# Side-chain swaps in a minibinder against GldH

The target was the gliding motility-associated lipoprotein GldH from *Echinicola pacifica*.

Target sequence: MISCDQARLVEEYQSFEELSWPAEDTLSFMVPAIPNEGALATLRVKYNEEYDYHNLYLRYILRDSTGSIQTNKLIYLKLFDPKSGKPLGSGYGNSFTVVDTLPSLKATALQNSKMQFIQYMRSNALDGIESLGIKIEKGMN

Starting binder: QSLADLSPAAVRAYYFGYPRGSGPEEEAIEEAEEEESPEEQERLMRRFGFTEEEIEFLARKRARIQRLLAQ

Predicted complex (target, then binder):
């Protein structure tokens, strides 16, 4: 049984050129109309051992179809264990993925929304951050 | 929790992260109340020993966020 594939509204990944997230690069994802039952949203960060920090701060902005901001949230992620140095994401090979639950998405009347993400670290570019992705599934958690 | 109530190391880690290989000196801050005005934020950062270059970098990042929010 493959029940979660039937619920999927979007799953999209945007890879950074040279596997590095520039400070001036705002990632934007289009969010389709959300049905009446609402939707679960997750952020997926893929990274590798080139990343210089244990943690990652990023800013999450959700805009409705008029451009009005519905969410403006600082997200804190743990990417490496500060004591052991082990990556906390899962994966096979040289890359790891951390999944973070975003606020649930409310129903929208046939109107698209936009999710935006900005790295909130001091670096001009975050070497070792390979991609960001979103997954949106029907239903509320 | 207000940033003004934290140690300098914790505030620095909040803005700049915890470098790998150094080990944790304090637990990472997951959420904190930022200062309401740019002037108060700059005063706090100077109190904690941030350089003018670090303050300017964060000011540019704040301005970028404000520009984005105004769209």
């Amino acid at each position: 049984m493959i029940s979660c594939d039937q619920a999927r509204l979007v799953e999209e990944y945007q890879s950074f050129e040279e596997l590095s997230w520039p400070a001036e690069d705002t990632l934007s994802f289009m969010v389709p109309a959300i049905p009446n039952e609402g939707a679960l949203a997750t952020l997926r960060v893929k990274y590798n051992e080139e990343y210089d920090y244990h943690n990652l701060y990023l800013r999450y902005i959700l805009r409705d179809s008029t451009g009005s901001i519905q969410t403006n949230k600082l997200i804190y992620l743990k990417l490496f264990d500060p004591k052991s140095g082990k990556p906390l994401g899962s994966g096979y090979g040289n890359s790891f993925t951390v999944v973070d639950t975003l606020p649930s998405l409310k129903a929208t009347a046939l109107q698209n929304s936009k999710m935006q993400f900005i790295q909130y670290m001091r670096s001009n570019a975050l070497d070792g951050i390979e991609s960001l992705g979103i997954k949106i599934e029907k239903g509320m958690n | 929790q207000s940033l003004a109530d934290l140690s300098p190391a914790a505030v620095r880690a909040y803005y700049f992260g915890y470098p790998r290989g150094s080990g944790p000196e304090e637990e990472a801050i997951e959420e904190a109340e930022e200062e309401e005005s740019p002037e108060e934020q700059e005063r706090l950062m100077r109190r904690f020993g941030f350089t003018e270059e670090e303050i300017e970098f964060l000011a540019r990042k704040r301005a970028r966020i404000q520009r984005l929010l105004a769209q």

All structures and binding outcomes here were computed, not measured.

## Step 1: Y14L, E30L and L69F

In the binder, Tyr14 lay against target Tyr57 and Leu74, Glu30 touched Tyr76 and formed a salt bridge with Lys78, and Leu69 contacted Ile61 and Ile69. The variant's predicted association was disfavored relative to the starting design, which was kept. It could not be placed reliably, and no single swap could be blamed.

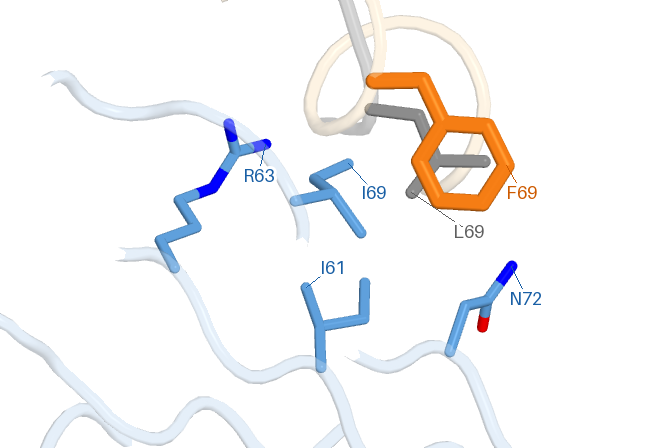
L69F near target Ile61, Arg63, Ile69 and Asn72, with the old side chain gray, the new one orange and target residues blue. Dashes in these pictures mark polar contacts in a single prediction; the description keeps to bonds found in a majority of the models.

## Step 2: K61Q

Lys61, in the binder's third helix, touched target Tyr120 and hydrogen-bonded to the Met121 backbone. Predicted binding went up, and K61Q was carried forward. Gln61 rested against target Arg122, which also gained contacts with binder Tyr14 and Tyr15. Removing a positive charge beside this arginine may have eased repulsion.

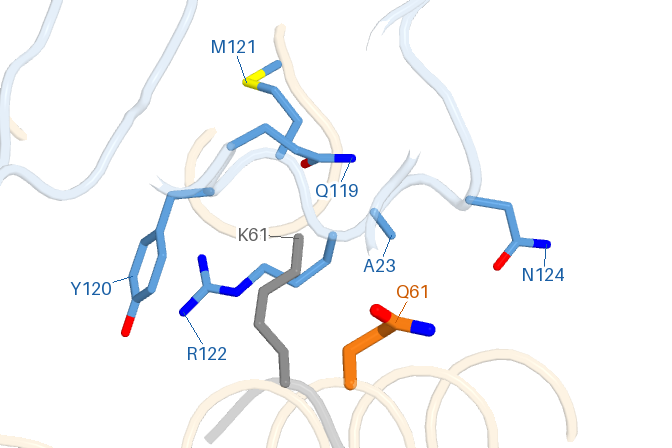
K61Q with target Tyr120, Met121 and Arg122.

## Step 3: G21E and E30D

Binder loop residues Gly21 and Glu30 respectively grazed target His54 and rested on Tyr76. Relative to the best design so far, the pair was predicted to bind worse and was dropped. Its placement was uncertain, though replacing glycine can restrict a loop's shape.

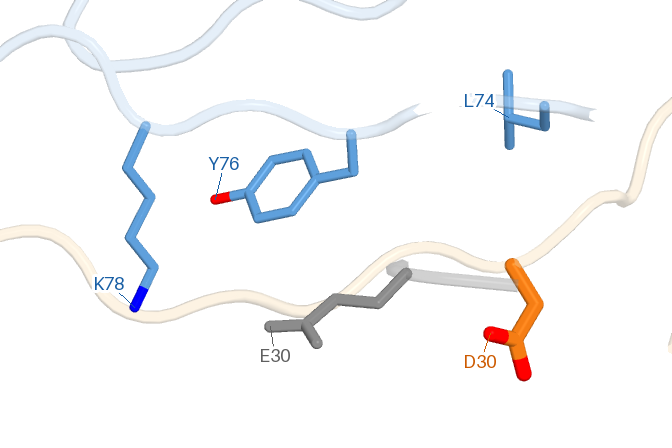
E30D, overlaid on the earlier pose, with target Leu74, Tyr76 and Lys78.

## Step 4: R20G and I29M

Binder Arg20 formed a salt bridge with target Glu49, hydrogen-bonded to the backbones of Glu49, Tyr51 and Asp52, and lay against Asp52, Tyr53, His54 and Phe80. The binder's Ile29 backbone bonded to target Tyr57. Modelled engagement faded sharply, and both swaps were discarded. No dependable pose emerged. Losing the arginine side chain was the likelier cause, although I29M was not tested separately.

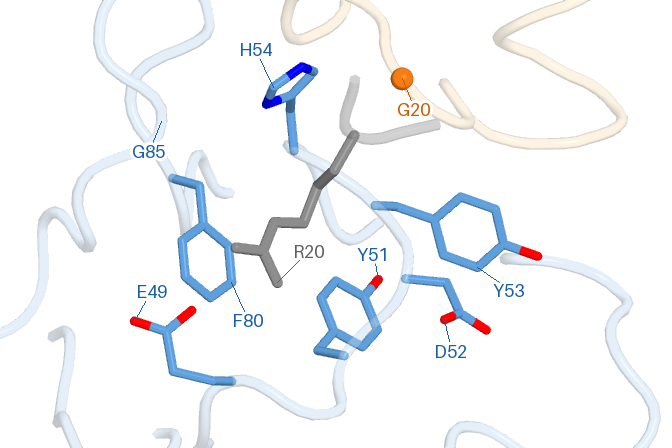
R20G, overlaid on the earlier pose, with target Glu49, Tyr51, Asp52, Tyr53, His54 and Phe80.

## Step 5: I65L

Ile65, in the binder's third helix, touched target Tyr120. With leucine there, the predicted hold was about unchanged, and the swap was not kept. Leu65 also reached target Arg59, but hydrogen bonds to Tyr120 and Arg122 disappeared elsewhere, perhaps offsetting the gains.

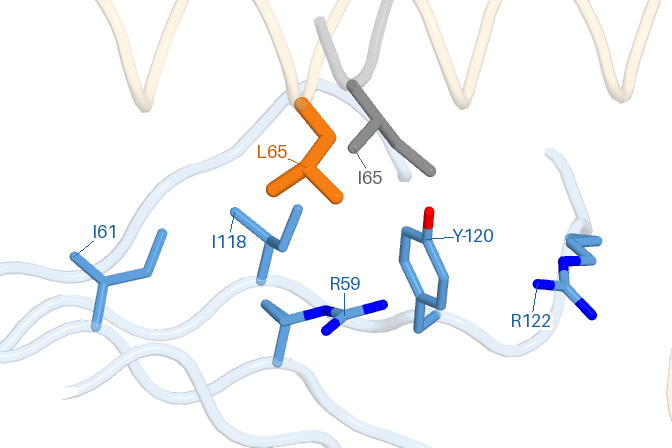
I65L with target Arg59, Ile118 and Tyr120.

## Step 6: Y14K, F57Y and I65V

Binder Tyr14 contacted target Tyr57 and Arg122, Phe57 lay against Arg122 and Ser123, and Ile65 touched Tyr120. Computed association was less favorable than for the best design so far, and the swaps were dropped. The pose was unresolved. A lysine near Arg122 could have been repelled, but its effect was not isolated.

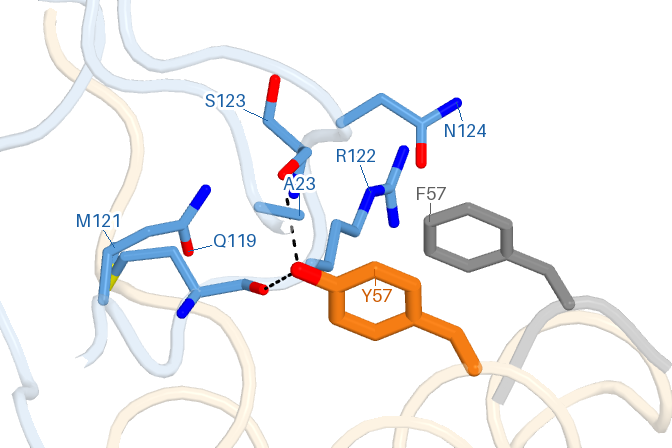
F57Y with target Arg122, Ser123 and Asn124.

## Step 7: Q61R

Binder Gln61 rested against target Arg122. Predicted binding went down, so glutamine stayed. The variant had no reliable placement. Since glutamine outperformed both lysine and arginine, a positive charge at this position probably suited the target poorly.

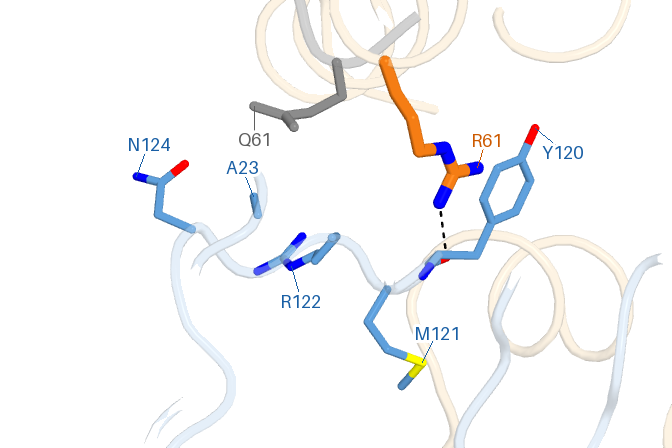
Q61R with target Tyr120, Met121 and Arg122.

## Step 8: E30D

Binder Glu30 lay on target Tyr76. The variant was expected to bind about as well as the best design so far and was not adopted. The shorter Asp30 made no persistent target contact, suggesting that the Tyr76 contact was dispensable and that G21E was the main liability in step 3.

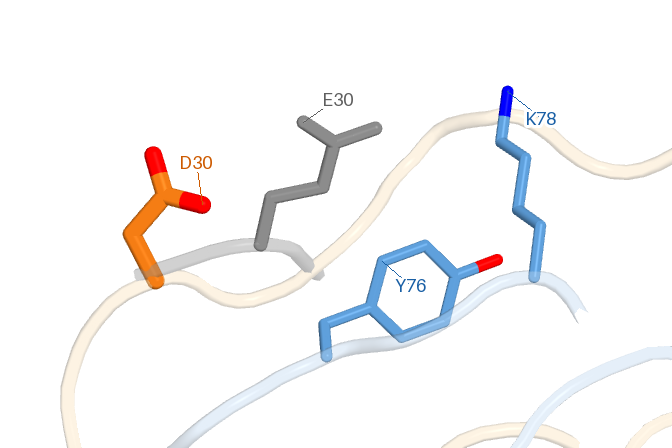
E30D with target Tyr76 and Lys78.

## Step 9: Y15W

Tyr15, in the binder's first helix, leaned on target Arg122. Modelled engagement remained steady, and tyrosine was retained. Trp15 only brushed Met121 and Arg122, so the larger ring apparently found little extra surface to cover.

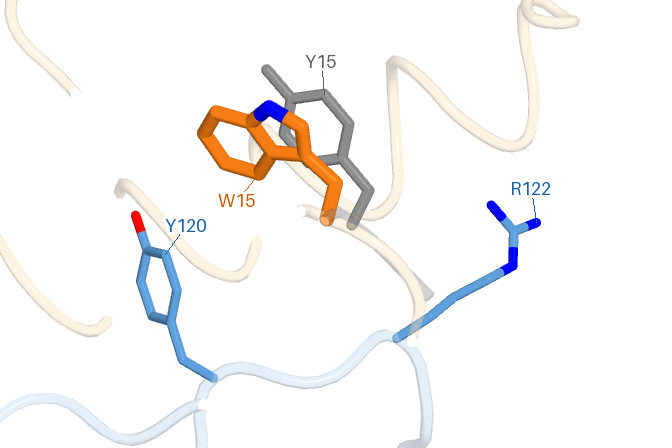
Y15W with target Tyr120 and Arg122.

## Step 10: Y18I, F57R and I65L

Binder Tyr18 touched target His54 and used its backbone to hydrogen-bond with His54 and Asn55. Phe57 contacted target Arg122 and Ser123, and Ile65 touched Tyr120. The predicted hold tightened, and all three swaps were carried forward.

Ile18 preserved the backbone bonds and also lay against Asn55, Arg57 only grazed Arg122, and Leu65 spanned Arg59, Ile118 and Tyr120. Because I65L alone had been neutral, the gain probably required at least one of the other swaps.

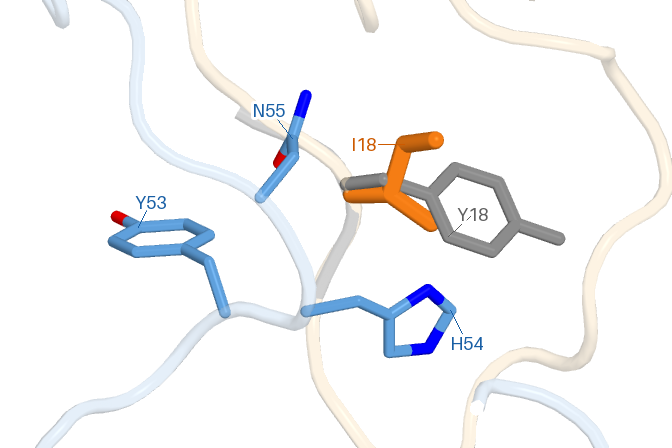
Y18I with target Tyr53, His54 and Asn55.

## Step 11: Y15L

Binder Tyr15 still leaned on target Arg122. The variant's computed association was on par with the best design so far, which was kept. Leu15 hydrogen-bonded to Arg122 through its backbone, suggesting that an aromatic ring was unnecessary here.

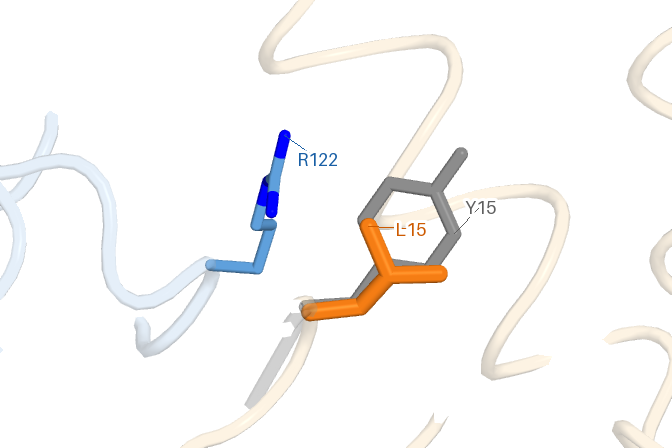
Y15L with target Arg122.

## Step 12: R20L and Q71Y

Binder Arg20 held its network around target Glu49, while the terminal Gln71 hydrogen-bonded to target Gln116. Predicted binding fell steeply, and neither swap was kept.

Leu20 retained the Asp52 backbone bond and the packing, but lost the salt bridge and the hydrogen bonds to Glu49 and Tyr51. Tyr71 lay against target Arg63 and Gly67 instead of bonding to Gln116. Together with step 4, this pointed to arginine's charged tip, though neither step isolated it.

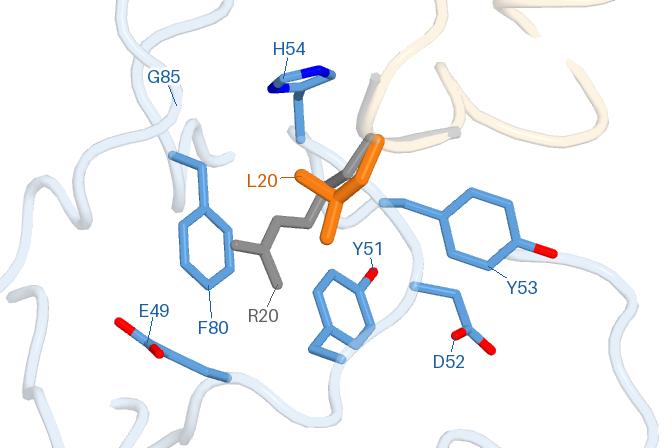
R20L with target Glu49, Tyr51, Asp52, Tyr53, His54 and Phe80.

## Step 13: L58A

Leu58, in the binder's third helix, pressed against target Arg122. The variant was predicted to bind better and became the best design so far. Ala58 made only light contact, while binder Tyr14 gained packing and hydrogen bonds with Arg122. The smaller side chain may have given that arginine room to settle.

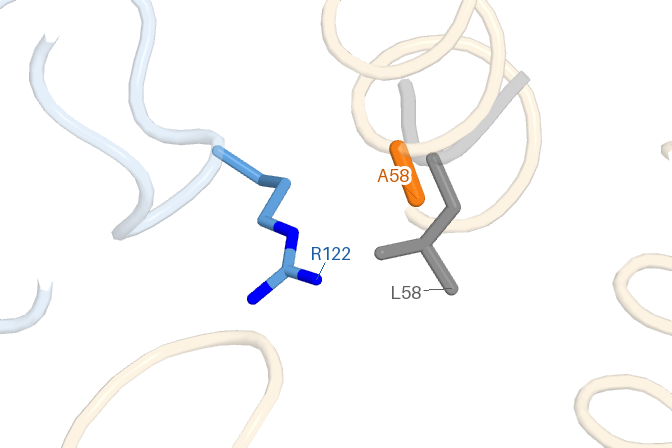
L58A with target Arg122.

## Step 14: F16I, A28M and L65A

Binder Phe16 touched target Arg122, Ala28 touched Tyr76, and Leu65 covered Arg59, Ile118 and Tyr120. Modelled engagement weakened greatly, and the swaps were discarded. Ile16 only skimmed target Tyr53 and Met121, and Ala65 kept just Tyr120, although Met28 additionally reached Lys78. Lost packing at binder positions 16 and 65 was a plausible cause, but their shares were unknown.

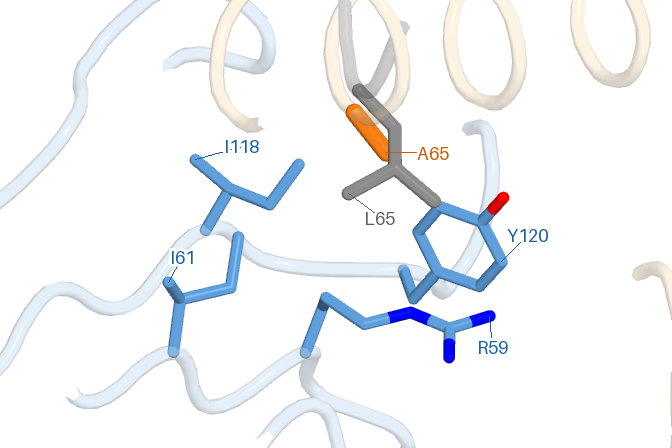
L65A with target Arg59, Ile118 and Tyr120.

## Step 15: A28V and F48A

Binder loop residue Ala28 touched target Tyr76, whereas Phe48, in the second helix, had no lasting target contact. The predicted hold strengthened, and both swaps were carried forward. Val28 stayed on Tyr76, Ala48 remained off the interface, and binder Glu35 gained contacts with target Tyr120. Valine may have covered the ring better, but an indirect effect of F48A was also possible.

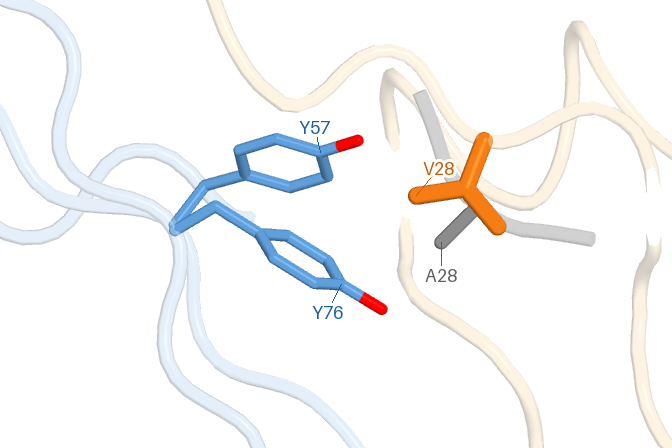
A28V with target Tyr57 and Tyr76.

## Step 16: I55V

Ile55, in the binder's third helix, made no consistent target contact. Computed association was disfavored relative to the best design so far, so isoleucine stayed. Val55 was likewise off the interface, and the contacts did not explain the loss.

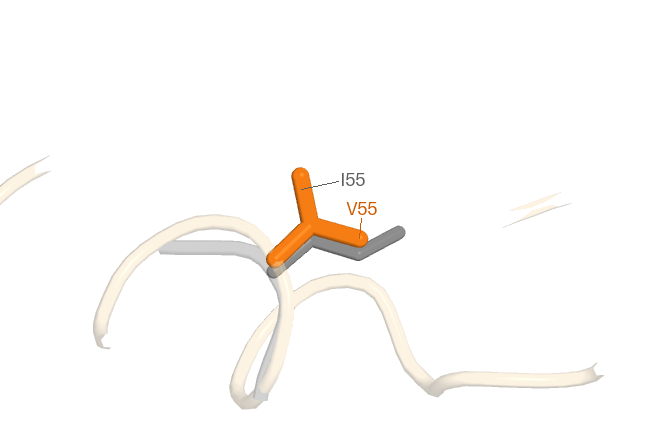
Close-up of I55V, with no target residue near enough to draw.

## Step 17: L69Q

Leu69, near the end of the binder's third helix, lay against target Ile61 and Ile69. Predicted binding dropped sharply, and leucine was retained. Gln69 still touched Ile69 but lost Ile61. Its polar amide was probably a poor match for this hydrophobic patch.

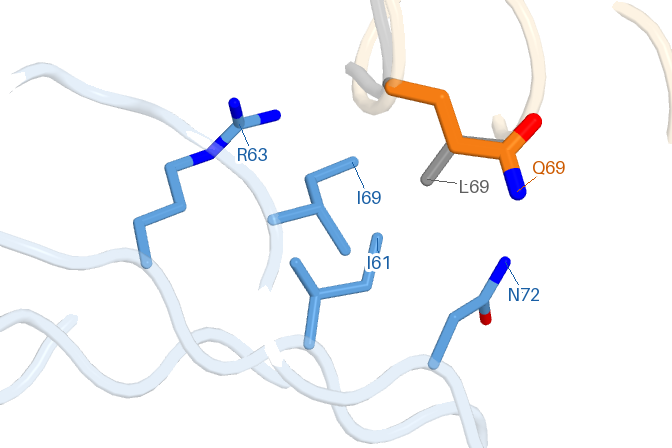
L69Q with target Ile61, Arg63, Ile69 and Asn72.

## The final design

The best design overall came from step 15 and carried Y18I, A28V, F48A, F57R, L58A, K61Q and I65L. It was predicted to bind far better than the start, with a confidently modelled interface.

Final binder: QSLADLSPAAVRAYYFGIPRGSGPEEEVIEEAEEEESPEEQERLMRRAGFTEEEIERAARQRARLQRLLAQ

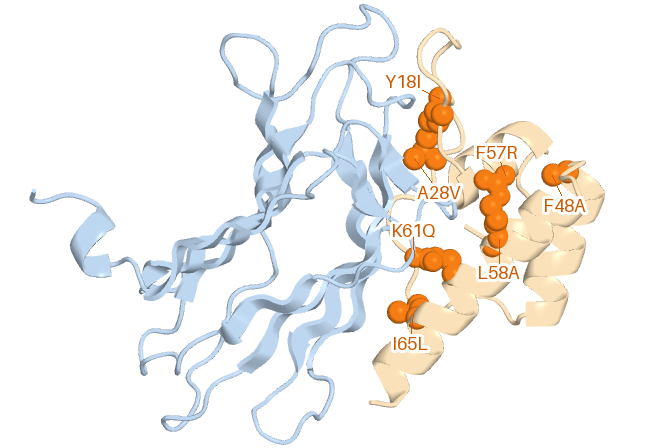
The final complex, with the target pale blue, the binder pale orange and side chains differing from the start shown as orange spheres.

## What the predictions favor against GldH

The predictions favored a binder loop with Arg20 reaching target Glu49 and lying against Tyr53, His54 and Phe80. Backbone hydrogen bonds from binder positions 18 and 29 to target His54, Asn55 and Tyr57 also held this loop, and a small nonpolar residue at 28 sat on Tyr76.

Along the binder's third helix, they favored sizeable aliphatic side chains: leucine or isoleucine at 65 against target Tyr120, and leucine at 69 against Ile61 and Ile69. Beside target Arg122, they favored neutral glutamine at binder position 61 and small alanine at 58. Binder Tyr14 and Phe16 also met this arginine and were replaced only in unfavorable combinations, whereas positions 15 and 30 tolerated the single swaps tried.

The clearest changes to avoid were a positive charge at binder position 61, a polar residue at 69 and shortening Ile55, despite its lack of target contact. Combined swaps also argued against removing Arg20, shrinking position 65 or replacing Gly21 with glutamate.